# Designing a minibinder against a Psychrobacter core-binding domain

The target was a core-binding (CB) domain-containing protein from Psychrobacter.

Target sequence: MFMTGFMRVLEEPKDKTNNVPTLRDAYTYFKSAKTSLAKGTIDTYDGQILNKLDDWLDISLNDISKSMISDKHKEISKHSKAQANATMRALRSVWNYCRDSFLDDNEDFFN

Starting binder sequence: NPIDFANMSPEEKELLKDFKDLARLILAEAADEVEEKGASEGEAEKIFDPALKEIRPSYAEFVEEVNALKQ

Predicted complex (target, then binder):
């Protein structure tokens, strides 16, 4: 279910058939809305979202499944458990922020 | 085993960076909550205490991973 507020923030009013933002669009919104984040914190988020999840950037948030998350966490964990946990925490933060921005009046969401 | 921060290998430094990245995000979320709520000093402590307790197991894992590399 798509949030009207999220659409209004991420896009100018346009004739678009896809109402569910990609991870890239959601992350762009997240960074623009969270103006108090320190530069070092932004750099850390960039490392997780833009680098560790670069293969997901053009995937709609609705298409990122629990099995995809579990498999990606397992893959990253082979090199560093802290990196895997940081990546998924960053994803959760972006996803929850975008969901909460939609949730002012909505009920059915990513979970 | 204590960590010799002055003499870390590149591999150990990468593990340290990964832990620092995680801790930074945990603390950033707590700081964001404090700011959003306009928290008093007492409320801020109650928000940061769980964040610090969450960081402890991650630090322990980092120490174990470094020690495993030295074996």
């Amino acid at each position: 279910m798509f949030m009207t507020g999220f659409m209004r923030v991420l896009e100018e009013p346009k004739d678009k058939t896809n109402n569910v933002p990609t991870l890239r669009d959601a992350y762009t919104y997240f960074k623009s809305a969270k103006t108090s984040l320190a530069k070092g914190t932004i750099d850390t988020y960039d490392g997780q979202i833009l680098n560790k999840l670069d293969d997901w950037l053009d995937i709609s948030l609705n298409d990122i499944s629990k099995s995809m998350i579990s498999d990606k966490h397992k893959e990253i964990s082979k090199h560093s458990k802290a990196q895997a946990n940081a990546t998924m925490r960053a994803l959760r933060s972006v996803w929850n922020y975008c969901r909460d921005s939609f949730l002012d009046d909505n009920e059915d969401f990513f979970n | 085993n204590p960590i010799d921060f002055a003499n870390m290998s590149p591999e150990e430094k990468e593990l340290l960076k990964d832990f620092k990245d995680l801790a930074r995000l945990i603390l950033a979320e707590a700081a964001d909550e404090v700011e959003e709520k306009g928290a008093s000093e007492g409320e801020a402590e109650k928000i940061f205490d769980p964040a610090l307790k969450e960081i402890r197991p991650s630090y322990a894992e980092f120490v174990e991973e470094v020690n495993a590399l030295k074996q």

All structures and outcomes described here were computed predictions, and no affinity was measured.

## The middle of helix 1

With L25S, the complex was predicted to form far less readily than with the parent sequence (the best design so far, here the starting binder). Leu25, in the binder's first helix, had rested against target Thr44, Tyr45 and Ala86, whereas serine only grazed target Thr44, Tyr45 and Gln48. A small polar side chain probably left this patch of methyl groups and aromatic ring poorly covered.

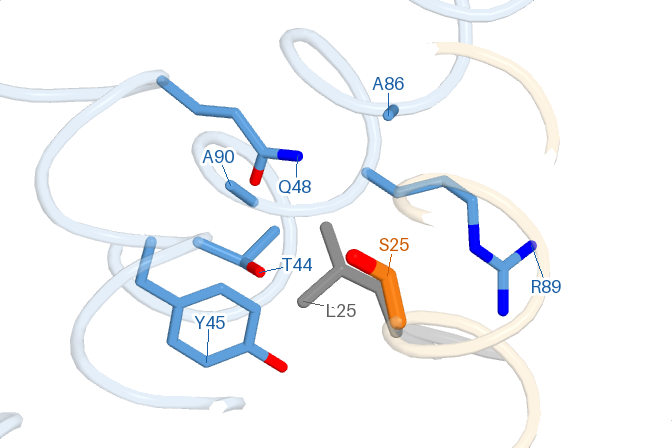
L25S beside target Thr44, Tyr45 and Ala86, with the old side chain in gray, the new one in orange and target residues in blue. Throughout, dashed lines are the polar contacts of just the one model drawn; the description keeps to bonds found in a majority of the models.

Per the model, binding after L25R+E54N moved sharply downward from the parent sequence. The mutant could not be placed reliably on the target. Arginine put a charge where leucine had met a largely nonpolar patch, and asparagine removed the charge through which binder Glu54, in helix 2, had paired with target Arg89. Either could have caused the loss.

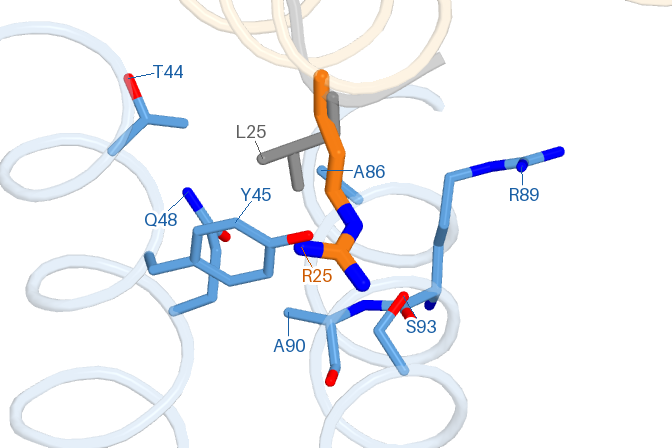
L25R, laid onto the earlier design's pose, near target Thr44, Tyr45, Ala86 and Arg89.

The binder was next changed by D21Y+L25Y, and a large predicted impairment followed. Binder Tyr21 kept the contact with target Thr44 and added a hydrogen bond to it, while Tyr25 reached beyond leucine's partners to target Arg89 and Ala90, hydrogen bonding to the latter's backbone. However, the binder shifted, and its Arg24 and Glu29 lost contacts. The rings may have been too bulky for the original fit.

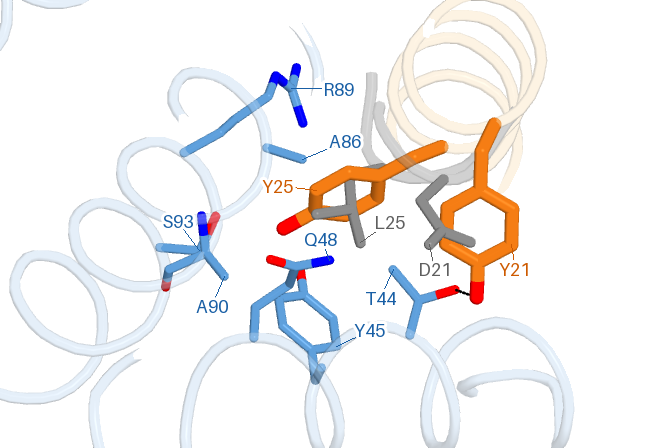
D21Y+L25Y with target Thr44, Tyr45, Arg89 and Ala90.

The A28G mutant, set against the parent sequence, was predicted to be a roughly equivalent binder. Binder Ala28 had only brushed target Thr41, and glycine made similarly faint contact with target Leu37 and Thr41, so the methyl group apparently contributed little. New contacts from binder Glu29 to target Tyr45 and from binder Asp32 to target Ser36 brought no net gain. The starting design remained the parent.

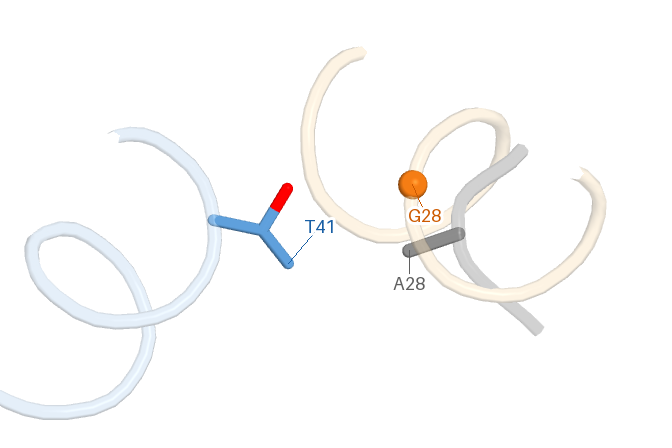
A28G next to target Thr41.

## Helix 1 opposite target Arg89 and Ser80

When the binder underwent E14Q+E29Q, its complex was predicted to form more readily, and this mutant became the parent sequence. Binder position 14 had no stable target contact before or after. Binder Glu29 had formed salt bridges with target Arg89 and Arg92 and a hydrogen bond to Ser93. Glutamine, whose amide can both donate and accept hydrogen bonds, instead bonded to target Tyr45 and Arg89 while still lying against the arginine. Because the substitutions came together, neither could be given the credit.

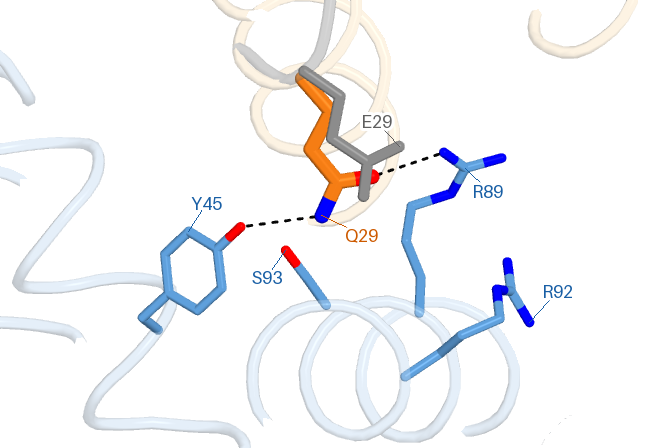
E29Q among target Tyr45, Arg89, Arg92 and Ser93.

After D18E+Q29L, modelled binding fell far below that of the new parent sequence, and no dependable arrangement of the complex emerged. Binder Asp18 had hydrogen bonded to target Ser80 and touched Gln83, and glutamate lengthened that side chain. Leucine could not make the hydrogen bonds of binder Gln29, a plausible cost that this pair did not isolate.

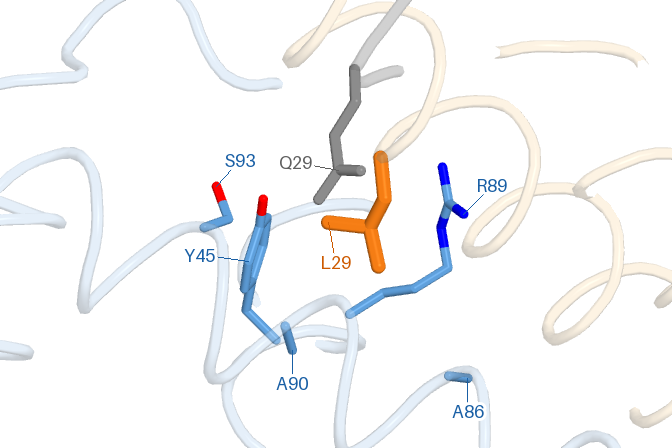
Q29L with target Tyr45, Arg89 and Ser93.

The substitution D18G brought a predicted enhancement of binding and was carried forward alongside E14Q+E29Q. Glycine gave up the hydrogen bond to target Ser80 and only skimmed Ser80, Ala82 and Gln83. Elsewhere, binder Asp21 gained a hydrogen bond to target Gln83, and binder Glu61 came against target Lys81. Removing the side chain may have let the surrounding surfaces settle together, outweighing glycine's usual cost in a helix.

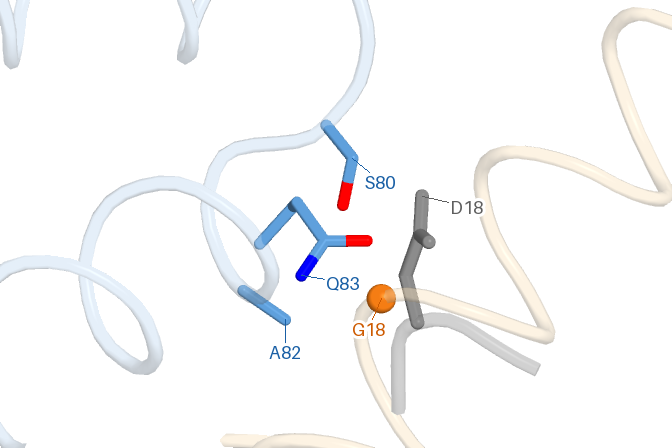
D18G opposite target Ser80, Ala82 and Gln83.

## Along helix 1 and out to the edges

The D32E mutant was expected to bind about as well as the parent sequence and was not kept. Binder Asp32 had formed a salt bridge with target Lys34, and glutamate preserved it while also lying against the lysine. The charge pair seemed to tolerate either length of side chain.

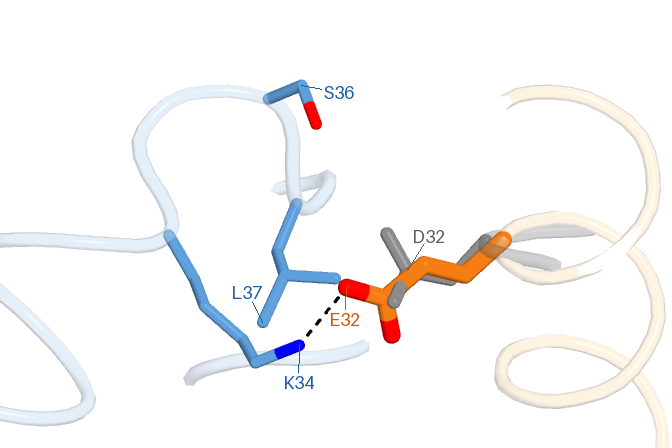
D32E near target Lys34, Ser36 and Leu37.

With R24H+Q29R, the complex was predicted to form much less readily, and its geometry was uncertain. Binder Arg24 had lain against target Gly40 and Thr44 and hydrogen bonded to the threonine, contacts that the shorter histidine might not reach. Arginine at binder position 29 would also have brought positive charge close to target Arg89. Either change, or both, could have been responsible.

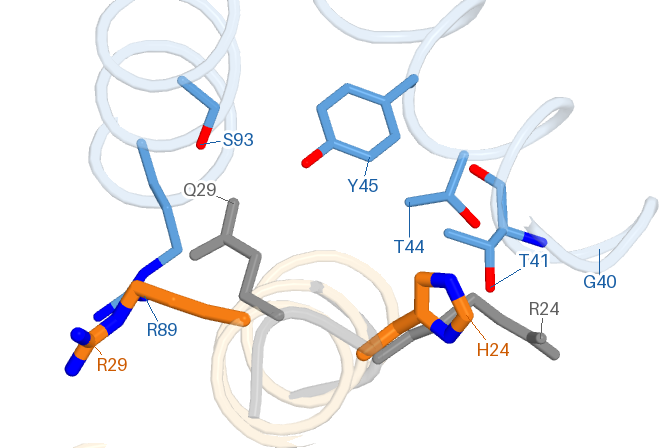
R24H+Q29R, laid onto the earlier design's pose, with target Gly40, Thr44, Tyr45 and Arg89.

Per the model, L15T+E36L moved binding downward. Binder Leu15 had rested on target Ser80, but the shorter threonine scarcely reached target His79 and Ser80. Toward the other end of helix 1, binder Glu36 had formed a salt bridge with target Lys34, whereas leucine found no lasting partner. Both edges thus lost contact, and their shares of the decline could not be separated.

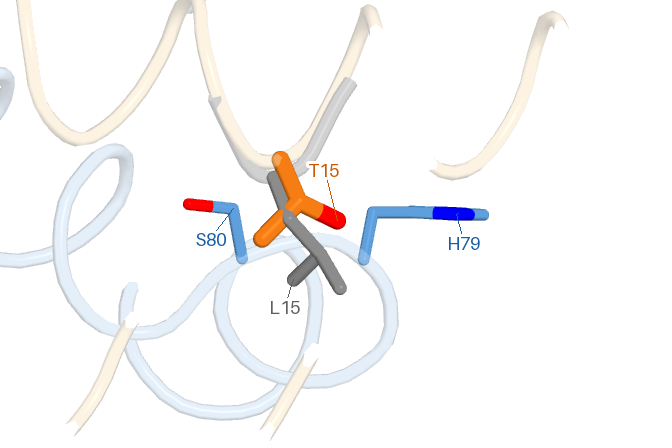
L15T beside target His79 and Ser80.

The binder was changed by E35M+E65I, and the computed result was a severe impairment, with no reliable placement on the target. Binder Glu35 had hardly touched target Ser36, but Glu65, in helix 2, had leaned on target Lys81 and hydrogen bonded to its backbone. An isoleucine side chain cannot make that bond, which made E65I the likelier cause, though an unproven one.

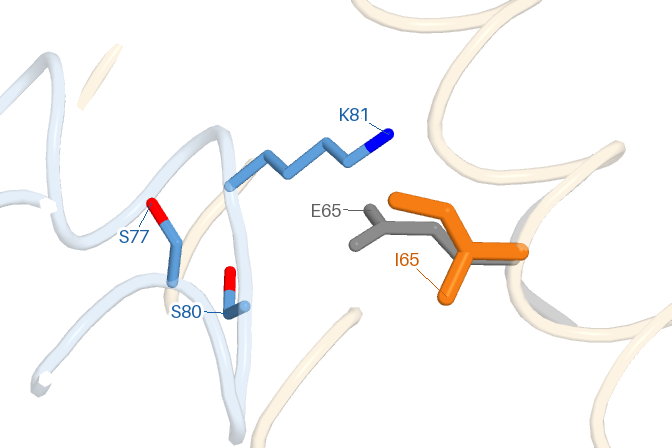
E65I, laid onto the earlier design's pose, near target Ser77, Ser80 and Lys81.

## Binder position 29 beside target Tyr45 and Arg89

The Q29E mutant, set against the parent sequence, was an approximately equivalent binder in the prediction, so Gln29 stayed. The restored glutamate traded hydrogen bonds to target Tyr45 and Arg89 for a salt bridge with Arg89 and a hydrogen bond to Ser93. Binder Leu25 gained contact with target Ala90, while binder Ala28 lost the contact it had by then made with target Thr41. Both polar residues suited this background, a reason not to attribute the earlier gain to E29Q alone.

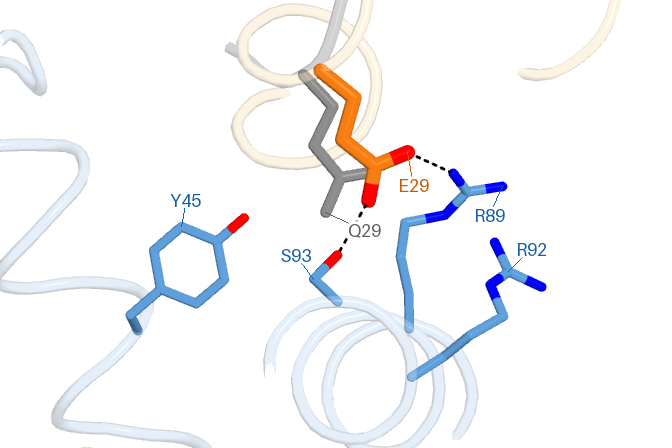
Q29E among target Tyr45, Arg89, Arg92 and Ser93.

When the binder underwent Q29I, its complex was expected to form far less readily. Isoleucine fitted against target Tyr45, Arg89 and Ser93 but made no hydrogen bonds, and binder Ala28 again lost contact with target Thr41. Since that loss had been tolerated with Q29E, the likelier explanation was that a branched nonpolar side chain covered polar target groups without satisfying them.

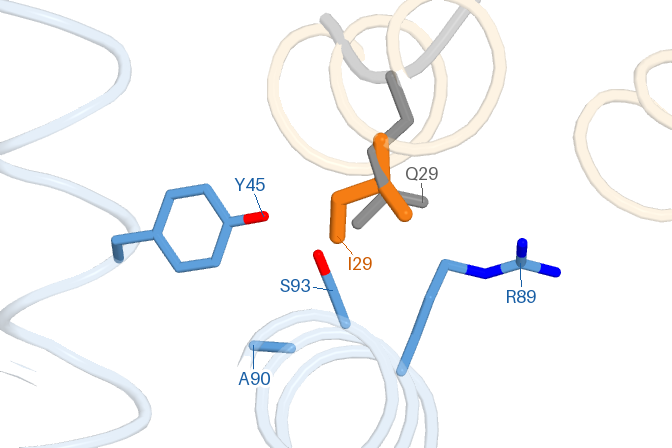
Q29I with target Tyr45, Arg89, Ala90 and Ser93.

## Around target Thr41, Thr44 and the flanking lysines

Modelled binding after A28E+E65Y dropped steeply relative to the parent sequence. Binder Glu28 still met target Thr41, as alanine had. Binder Tyr65 stayed against target Lys81 but lacked the hydrogen bond to its backbone, and binder Arg24 lost its hydrogen bond to target Thr44. Replacing Glu65 had again accompanied a large loss, although the added bulk and charge at position 28 could also have been the cause.

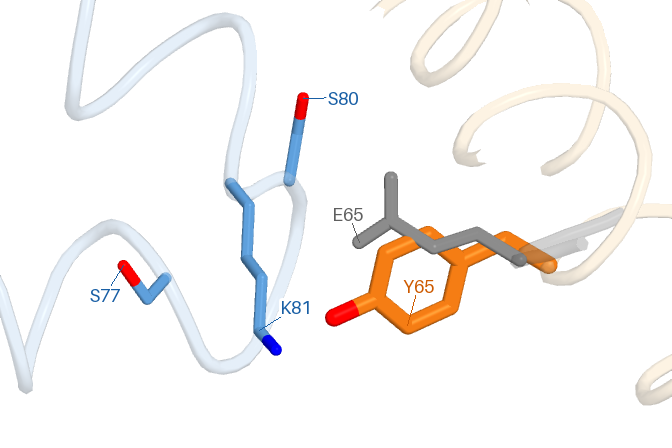
E65Y near target Ser77, Ser80 and Lys81.

The substitutions R24H+E36K led to a large predicted impairment. The binder moved on the target, and neither new side chain held a steady contact. Histidine gave up the contacts of binder Arg24 with target Gly40 and Thr44, while lysine reversed the charge that had paired binder Glu36 with target Lys34. Lost reach and charge repulsion were both plausible contributors.

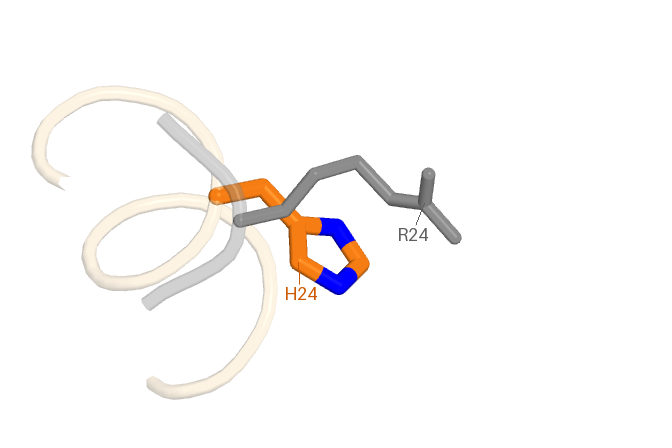
R24H, with the old binder laid onto the new pose and no target residue near enough to be drawn.

## Binder position 22 and the rim

The L22D mutant was predicted to bind about as well as the parent sequence and was not adopted. Binder Leu22 had sat against target Ala82, Asn85 and Ala86. Aspartate kept the latter two, hydrogen bonded to the Ala86 backbone and formed a salt bridge with target Arg89. Binder Leu25 gained contact with target Ala90, while binder Gln29 lost its hydrogen bond to Arg89. Gains and losses apparently balanced, perhaps because the new charge had a partner within reach.

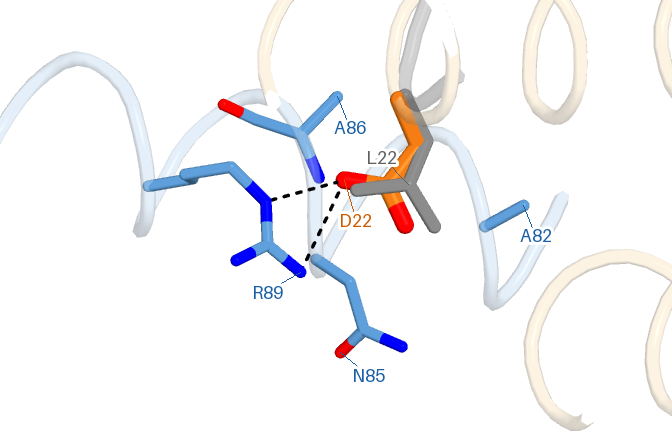
L22D with target Ala82, Asn85, Ala86 and Arg89.

With E35R, the complex was computed to form about as readily as before, and the parent sequence was retained. Arginine lay against target Ser36, which binder Glu35 had only grazed, while binder Arg24 lost its hydrogen bond to target Thr44. This suggested that neither that bond nor a negative charge at position 35 was essential.

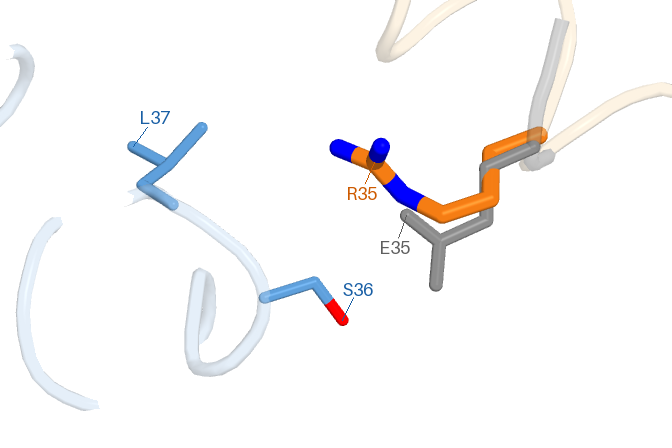
E35R beside target Ser36 and Leu37.

Per the model, binding after E61D moved neither clearly up nor down, so binder Glu61 was kept. The shorter aspartate lost the contact with target Lys81 and found no steady replacement. That contact had appeared with D18G, but it seemed to contribute little by itself.

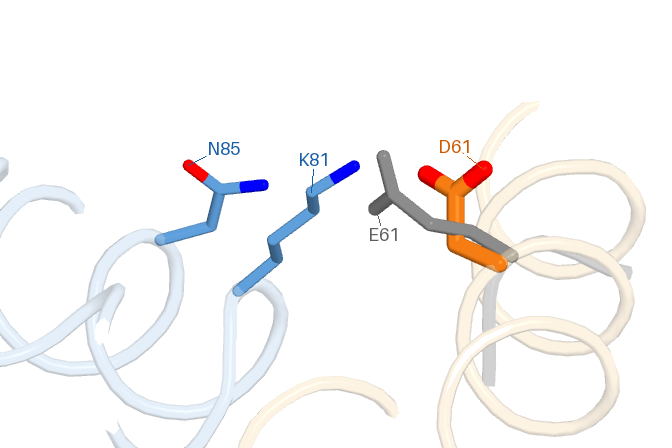
E61D near target Lys81 and Asn85.

## The interface as a whole

The best design carried E14Q+D18G+E29Q. It was predicted to bind better than the starting design, and its interface was modelled with confidence.

Final binder sequence: NPIDFANMSPEEKQLLKGFKDLARLILAQAADEVEEKGASEGEAEKIFDPALKEIRPSYAEFVEEVNALKQ

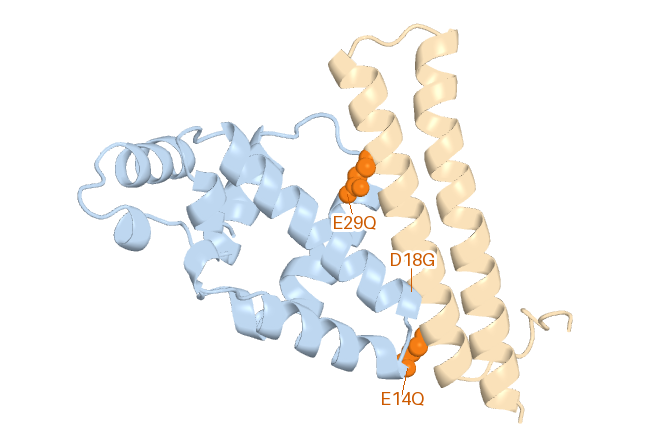
The whole final complex, with the target in pale blue, the binder in pale orange and the side chains that differ from the start as orange spheres.

The predictions favored an interface centered on binder positions 25 and 29 in helix 1. Position 25 was best served by leucine, a medium-sized hydrophobic residue lying against target Thr44, Tyr45 and Ala86. Position 29 called for hydrogen bonding beside target Arg89, from either glutamine or glutamate. Glycine was preferred to aspartate at position 18, while position 22 accepted either leucine or an aspartate paired with target Arg89.

Paired substitutions gave less certain support for keeping binder Leu15 against target Ser80, binder Arg24 against target Gly40 and Thr44, and binder glutamates 36, 54 and 65 at target Lys34, Arg89 and Lys81, respectively. The binder tolerated glycine at 28, arginine at 35, and either acidic residue at 32 and 61.

The predictions argued most directly against serine at binder position 25 and isoleucine at 29. Arginine or tyrosine at 25, leucine or arginine at 29, histidine at 24, and isoleucine or tyrosine at 65 also looked best avoided, although each was tried only alongside another substitution.